Fitting a helical minibinder to a GLPGLI family protein

How does a small helical protein grip a surface built from strands and loops? The site on this target, a GLPGLI family protein from unclassified Bacteroidota, mixed aromatic and aliphatic side chains with charged groups and backbone amides. A binder had to cover the greasy parts without stranding the polar ones. The structures and outcomes described here were all computed, and no affinity was measured.

The target sequence was: MKKINLGIFILFMFSIQTIAQVNDVYVDNIYFQKGINLNPVKTVDYSDIKGSPYLTDDFVMSKVYFRKDSVFKIALRYNIYDQSMEYKENNVIHAISNPEIMVKIEMENSGFIYYRNNENIKYNSYYELLASGKSYLLAKKDIGYREAEPPKPIVESQPAKFFKRDDTYYVVIGGALPVLIKKKKMLVEIFEDKKVEIEKFIKKEKISYKKRKDLIRLVEYYNGL

The starting binder, 63 residues long, was: MTREELKEEVIKRILEIPDLGMTPEEAEEIVEKLFDEFTEEDVKSNLPLILYIAVLQAREERR

Modelled complex:
Amino acid sequence: MKKINLGIFILFMFSIQTIAQVNDVYVDNIYFQKGINLNPVKTVDYSDIKGSPYLTDDFVMSKVYFRKDSVFKIALRYNIYDQSMEYKENNVIHAISNPEIMVKIEMENSGFIYYRNNENIKYNSYYELLASGKSYLLAKKDIGYREAEPPKPIVESQPAKFFKRDDTYYVVIGGALPVLIKKKKMLVEIFEDKKVEIEKFIKKEKISYKKRKDLIRLVEYYNGL
Amino acid sequence: MTREELKEEVIKRILEIPDLGMTPEEAEEIVEKLFDEFTEEDVKSNLPLILYIAVLQAREERR
Repeated sequence: MKKINLGIFILFMFSIQTIAQVNDVYVDNIYFQKGINLNPVKTVDYSDIKGSPYLTDDFVMSKVYFRKDSVFKIALRYNIYDQSMEYKENNVIHAISNPEIMVKIEMENSGFIYYRNNENIKYNSYYELLASGKSYLLAKKDIGYREAEPPKPIVESQPAKFFKRDDTYYVVIGGALPVLIKKKKMLVEIFEDKKVEIEKFIKKEKISYKKRKDLIRLVEYYNGL
Repeated sequence: MTREELKEEVIKRILEIPDLGMTPEEAEEIVEKLFDEFTEEDVKSNLPLILYIAVLQAREERR
């Protein structure tokens, strides 16, 4: 009887597994060398953090619009904290790395558009579309992160937490980048071509630049002019 | 990669999906239609998403 050397057999089995793992890395490296952008795999674990970084905890079947009027249905989850749009394939979660390929995302009762500002990257974000027409009203959603708090003499320790911040509001006119509405006088400045009508509407309707519903009414009024 | 090389890669990956049972001709037709929707740069910058969309389209065709 020729005895199979157990050490040789074990090394052979390790070599097979190592070859398979190397092939996976080699394929990824080929794509990178050719300038192909691979969507990053999401590996962040949020389980020890109170609250949620997501708009919705579940993946939601969404209509995704691309250039040339193409539309595809893709189950997506919006991570507001890191401003990524996620999809799940074979139980692996991916983030979309170049979101500008998507012209618009319709997710249940909300629409989203991504805007890139290379001059000010803090505005690189998905924006919720609140009104459309010759101008858009957008909301930028924001989720903050608070570090865990150690115990204090009177106060128990607190876990790390995601928490919702107030939306900020933006106007888009004529394919320009979103303009943050910082103060009331900007409403007239943004809609300068209808200044008289806008001033009258703001005064009559007592428009607050801080209120979502007031901004929707104003932008819809402007779009109707 | 050229647009044709990218197409070939997507076709190859669709054909590697065991439960689709798709012919090369069927996969090529799906990929040709899909690549009419995207520029070469769009595909390069989002190949994993484009591949996933292609897989979704292929599964819908098999229904």

Its third helix lay against the target's Phe66, Phe72, Ile74, Tyr87 and Ile96, while its second reached Lys68, Ser70 and Phe72. Each candidate was built on, and compared with, the best design so far, which I will call the working design.

The first candidate carried N46S, P48Q and L49F in the third helix. Asn46 had touched the target's Ile101, Pro48 its Leu38, and Leu49 its Phe66, Tyr87 and Ile96. Predicted affinity rose, and this became the working design. Phe49 kept the leucine's partners, added Ile74, Ile101 and Met102, and made a backbone hydrogen bond to Tyr87. Ser46 bonded to the backbone of the target's Asn98, and Gln48 met its Asn39. The ring plausibly filled a hydrophobic hollow better, though the three substitutions share the credit.

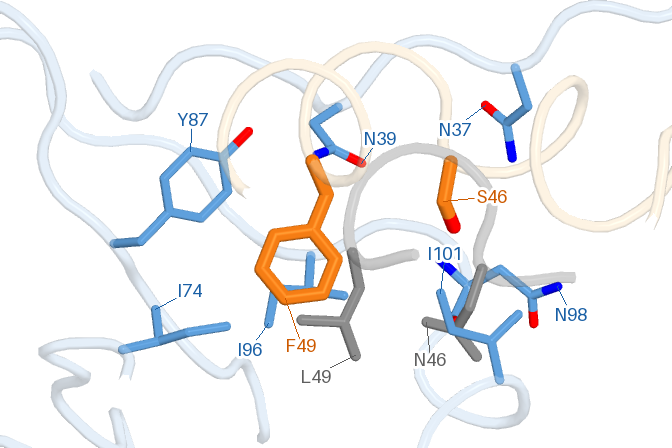
L49F and N46S near the target's Ile74, Tyr87, Ile96, Asn98 and Ile101, with old side chains gray, new ones orange and target residues blue. Dashes in these pictures mark polar contacts in a single prediction; the text goes by what most predictions agree on, which may be fewer bonds.

Next came E16D, E37K and L47F. Glu16 had no steady partner, and Leu47 rested on the target's Ile36 and Leu38. Glu37 lay against the target's Phe66 and hydrogen-bonded to Ser70 and the backbone of Arg67, Lys68 and Ser70. Predicted affinity held level, so the working design stayed. Asp16 remained free and Phe47 kept the same neighbours, while Lys37 gave up the hydrogen bonds and leaned on Ser70 and Phe72. Either those bonds were dispensable or another substitution offset their loss.

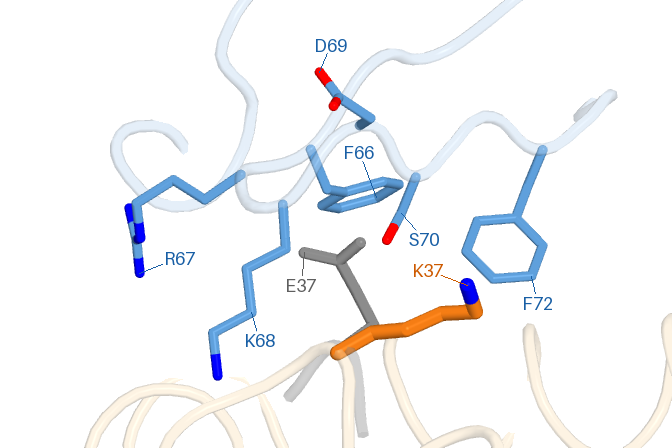
E37K beside the target's Phe66, Arg67, Lys68, Ser70 and Phe72.

The third candidate combined L34Y, Q48A and F49K. Leu34 had grazed the target's Phe72, Gln48 had touched its Asn39, and Phe49 had occupied the hollow. Predicted affinity fell sharply, and no reliable bound arrangement emerged. Burying a charged lysine among hydrophobic side chains was a likely cost, although it was not tested alone.

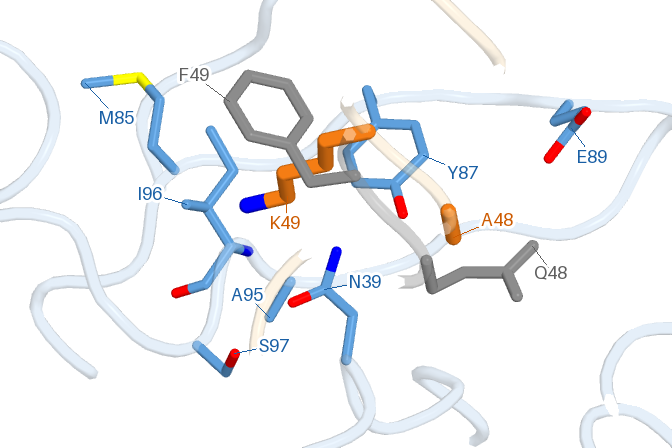
F49K and Q48A, overlaid on the working design's pose, near the target's Asn39, Tyr87 and Ile96.

Then came E37K, F49L and I53Y, replacing the loop-binding glutamate, the ring in the hollow, and an isoleucine that sat on the target's Phe66, Phe72 and Ile74. The result was a large fall in predicted affinity. The binder shifted: Leu49 lacked the contacts with Ile74, Ile101 and Met102, Tyr53 retained only Phe72, and Lys37 merely brushed the loop. Since E37K had been tolerated in other company, I would suspect the poorer packing at 49 and 53.

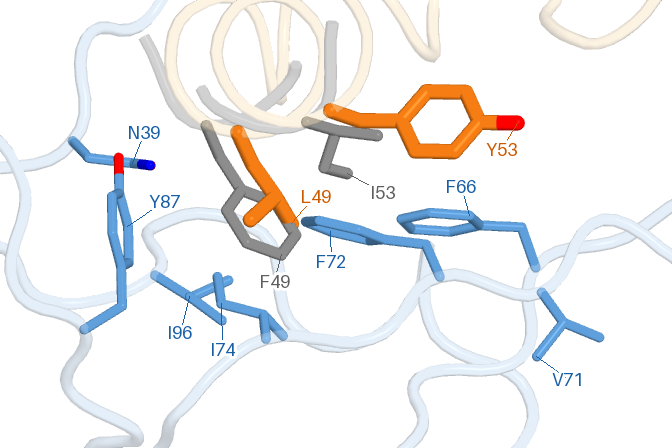
F49L and I53Y with the target's Phe66, Phe72, Ile74, Tyr87 and Ile96.

Another candidate brought together L34Y, K44T and F49Y. Besides Leu34 at the edge of the target's Phe72 and Phe49 in the hollow, this altered Lys44, which touched the target's Ile36 and paired backbone to backbone with its Asn37. Predicted affinity dropped steeply, leaving no trustworthy model of the complex. Tyrosine's hydroxyl may have lacked room or a partner in the hollow, but L34Y, shared with the third candidate, was also a suspect.

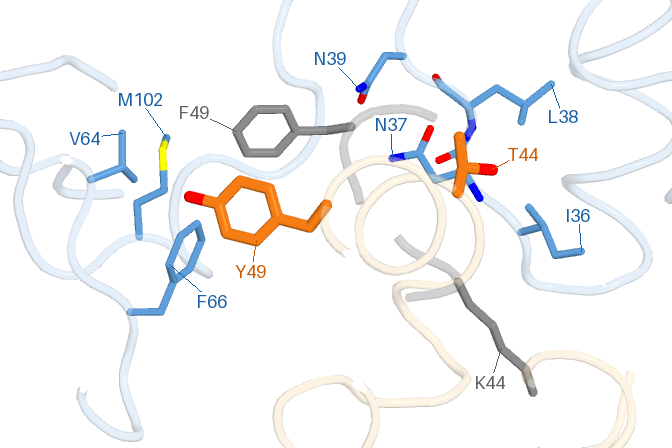
F49Y and K44T, overlaid on the working design's pose, near the target's Ile36, Asn37, Phe66 and Met102.

The sixth candidate paired L47F with R63K. Leu47 had lain on the target's Ile36 and Leu38, while Arg63, at the binder's tail, had no lasting contact. Here predicted affinity rose, and both substitutions were carried forward. Phe47 touched Ile36, Lys63 stayed free, and Ser46 lost its bond to the target's Asn98. These contacts did not explain the gain, and L47F had earlier been part of a neutral combination.

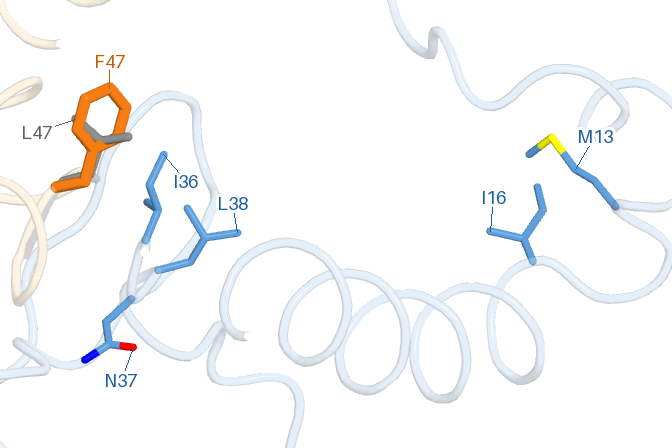
L47F beside the target's Ile36, Asn37 and Leu38.

From there came E37Q, F49Y and Y52W. Glu37 still held the target's loop, Phe49 filled the hollow, and Tyr52 lay across the target's Tyr87 and Glu89. Predicted affinity fell a long way, and the binder could not be placed with confidence. Tyrosine at 49 had now accompanied a large loss with different companions, strengthening the suspicion about its hydroxyl, though the bulky tryptophan could also have interfered.

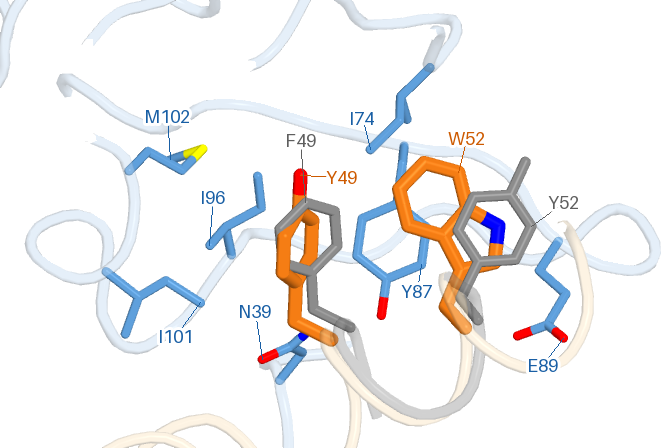
F49Y and Y52W, overlaid on the working design's pose, near the target's Tyr87, Glu89, Ile96 and Met102.

The following candidate introduced the acids K44E and Q48D. Lys44 had made its backbone bond to the target's Asn37, and Gln48 had touched the target's Leu38 and Asn39. Predicted affinity was essentially unchanged, and neither was kept. Both new residues preserved those contacts. A bond between backbones can survive a reversal of side-chain charge, which probably explained the tolerance at 44.

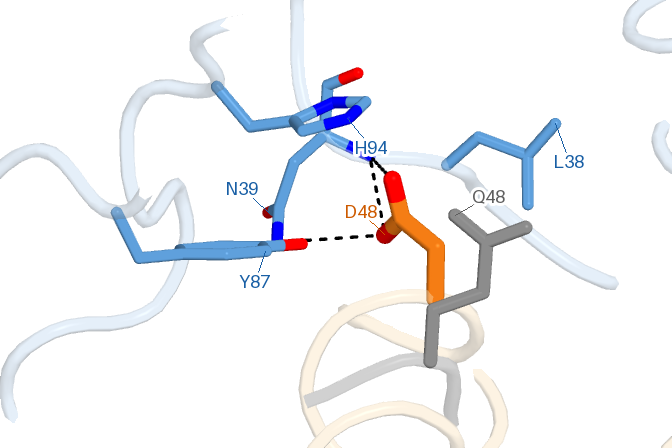
Q48D among the target's Leu38, Asn39, Tyr87 and His94.

The ninth candidate carried E37L and L51K. Glu37 had its hydrogen bonds to the target's loop, whereas Leu51 had no steady contact with the target. A large fall in predicted affinity followed, with no dependable docking. Leucine cannot hydrogen-bond through its side chain, but Lys37 had lost those bonds without an overall penalty. Perhaps the loop disliked a purely greasy neighbour, or Lys51 disturbed the binder's own packing.

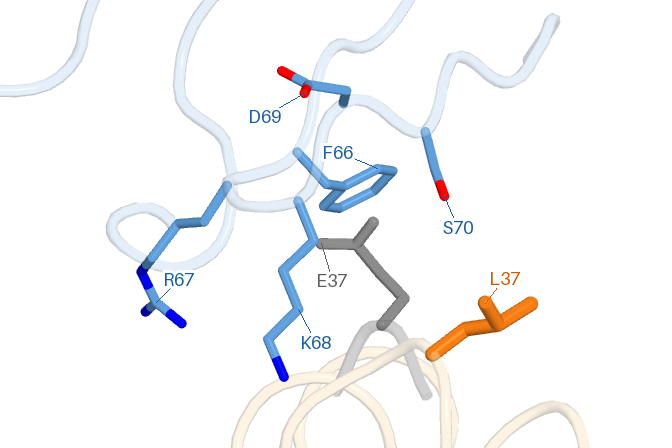
E37L, overlaid on the working design's pose, beside the target's loop from Phe66 to Ser70.

Next were R13L, F47Y and L56F. Arg13 had skimmed the target's Tyr31, Phe47 had rested on its Ile36, and Leu56 had just reached its Lys73 and Ile74. Predicted affinity was much lower, and the complex was too uncertain to read. A hydroxyl beside Ile36 or crowding at 56 might have been responsible, but the old contacts settled nothing.

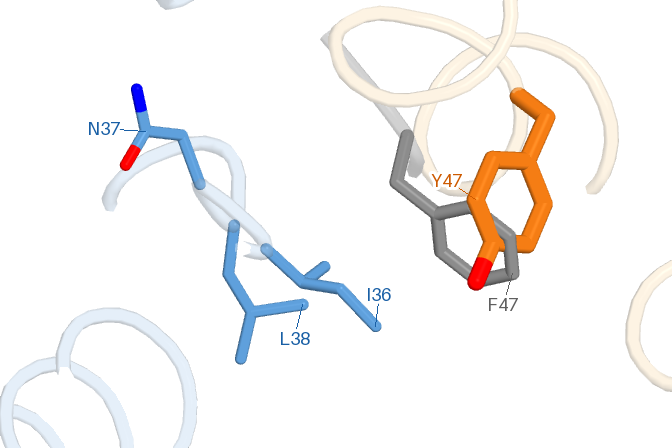
F47Y, overlaid on the working design's pose, near the target's Ile36, Asn37 and Leu38.

Then came D36H, F47V and V55D. Asp36 had made a backbone hydrogen bond to the target's Lys68, Phe47 had covered its Ile36, and Val55 had no regular target partner. Predicted affinity plunged, and no convincing placement was found. Valine may have been too short at 47, where leucine and phenylalanine both served. Removing an acid near Lys68, or placing helix-unfriendly aspartate at 55, could also have hurt.

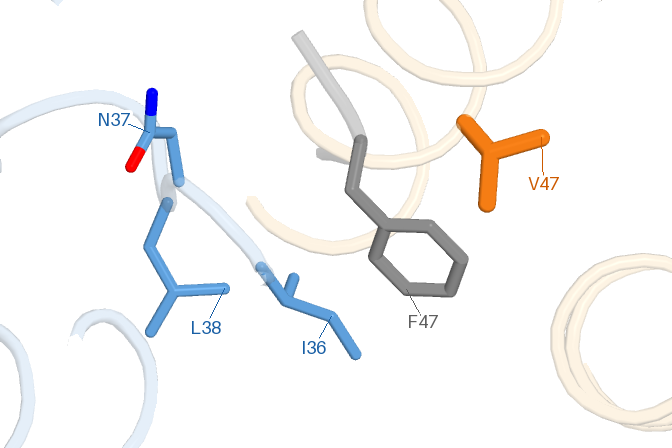
F47V, overlaid on the working design's pose, with the target's Ile36, Asn37 and Leu38.

The twelfth candidate combined D42E, Y52A and L56A. Asp42 had formed a salt bridge with the target's Arg67 and touched its Ile101. Tyr52 had covered the target's Tyr87 and Glu89, and Leu56 had grazed its Lys73 and Ile74. Predicted affinity rose, making this the working design. Glu42 kept both partners, Ala52 touched Tyr87, and Ala56 settled on Ile74. Elsewhere, the binder's Lys33 gained Phe72, its Asp36 a salt bridge with Lys68, and its Phe38 contact with Ile101, while Met1 and Ser45 lost contacts. Smaller side chains may have let the helix seat more closely, although no substitution was isolated.

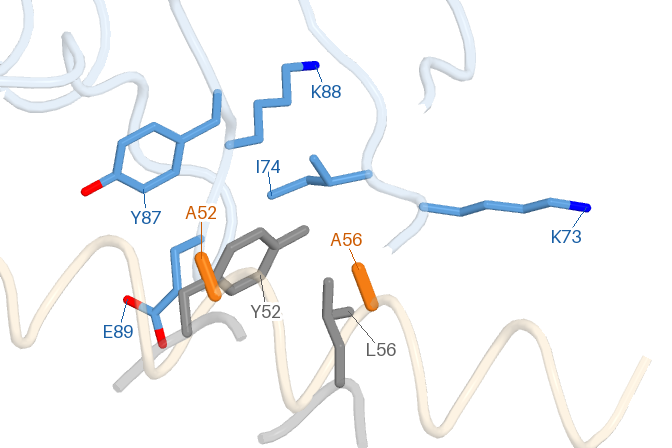
Y52A and L56A facing the target's Lys73, Ile74, Tyr87 and Glu89.

On that background came K33I, Q48I and Q57R. Lys33 lay on the target's Phe72, Gln48 now hydrogen-bonded to its His94, and Gln57 touched Phe72 while bonding to the backbone of Lys73. Predicted affinity fell heavily, with no credible bound structure. Isoleucine could not have kept the bond to His94, and arginine would have brought positive charge near Lys73; either might have mattered.

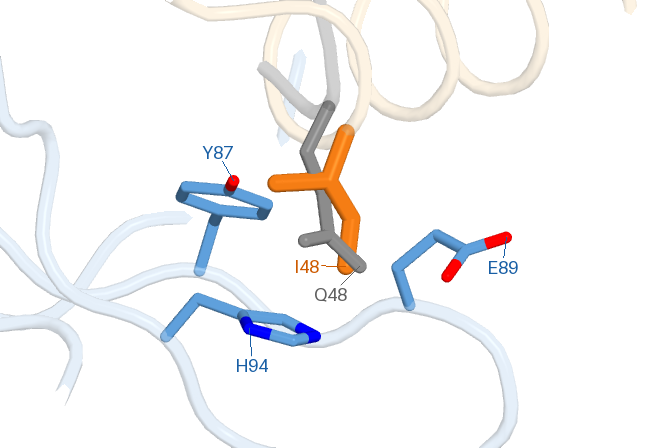
Q48I, overlaid on the working design's pose, near the target's Tyr87, Glu89 and His94.

A related candidate used E37Q, Q48I and Q57R, changing the same glutamines along with the glutamate at the target's loop. Again predicted affinity fell far, and the binder's position was unresolved. K33I was therefore not needed for such a loss. The shared pair looked suspicious, though E37Q had also appeared in an earlier large fall.

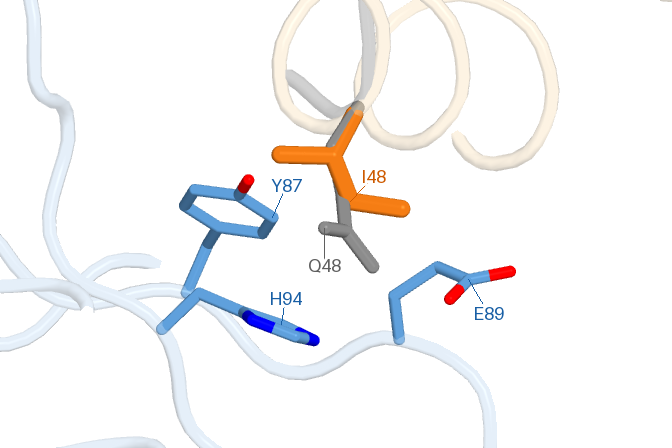
Q48I in this candidate, overlaid on the working design's pose, beside the target's Tyr87, Glu89 and His94.

The next candidate carried L34V, Q48I and F49V. Leu34 had packed against the target's Phe72, Gln48 had bonded to its His94, and Phe49 had met its Tyr87, Ile96, Ile101 and Met102. Predicted affinity declined steeply. The binder moved, Val34 lost steady contact, Ile48 only brushed Tyr87, and Val49 reached just Phe66 and Ile101. The binder's Lys33 and Asp36 also lost their partners. These branched side chains, two of them smaller than before, probably fitted the surface poorly.

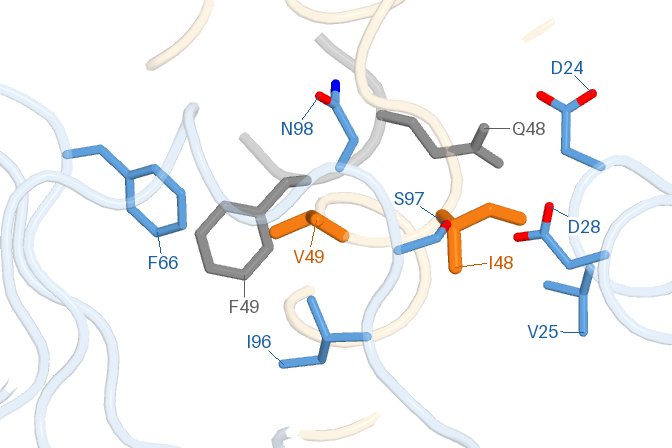
F49V and Q48I, with target residues including Phe66, Ile96, Ser97 and Asn98.

The best design overall was thus the twelfth candidate, carrying D42E, N46S, L47F, P48Q, L49F, Y52A, L56A and R63K. Its predicted affinity was far above the starting binder's, and its interface was modelled with confidence.

Its sequence was: MTREELKEEVIKRILEIPDLGMTPEEAEEIVEKLFDEFTEEEVKSSFQFILAIAVAQAREERK

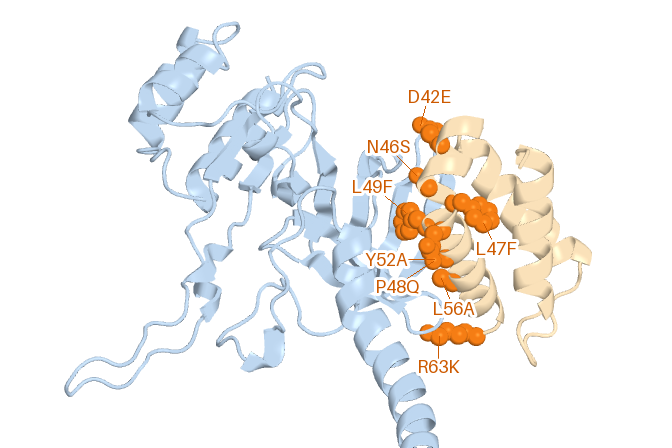
The whole final complex, with the target pale blue, the binder pale orange and side chains that differ from the start as orange spheres.

So what did this target want? The predictions favored phenylalanine at binder position 49, against the target's Tyr87, Ile96, Ile101 and Met102, with the binder's Leu34, Phe38 and Ile53 covering the target's Phe66 and Phe72. They favored alanines at 52 and 56, facing Tyr87 and Ile74, and leucine or phenylalanine at 47. Around this core, the best model placed acids at 36, 37 and 42 beside the target's Arg67 and Lys68, and glutamines at 48 and 57 to bond with His94 and the Lys73 backbone. The predictions argued against smaller, charged or hydroxyl-bearing replacements for Phe49, isoleucine at 48, and added bulk at 34, 52, 53 or 56. Because substitutions always came in groups, each of these preferences remained an inference.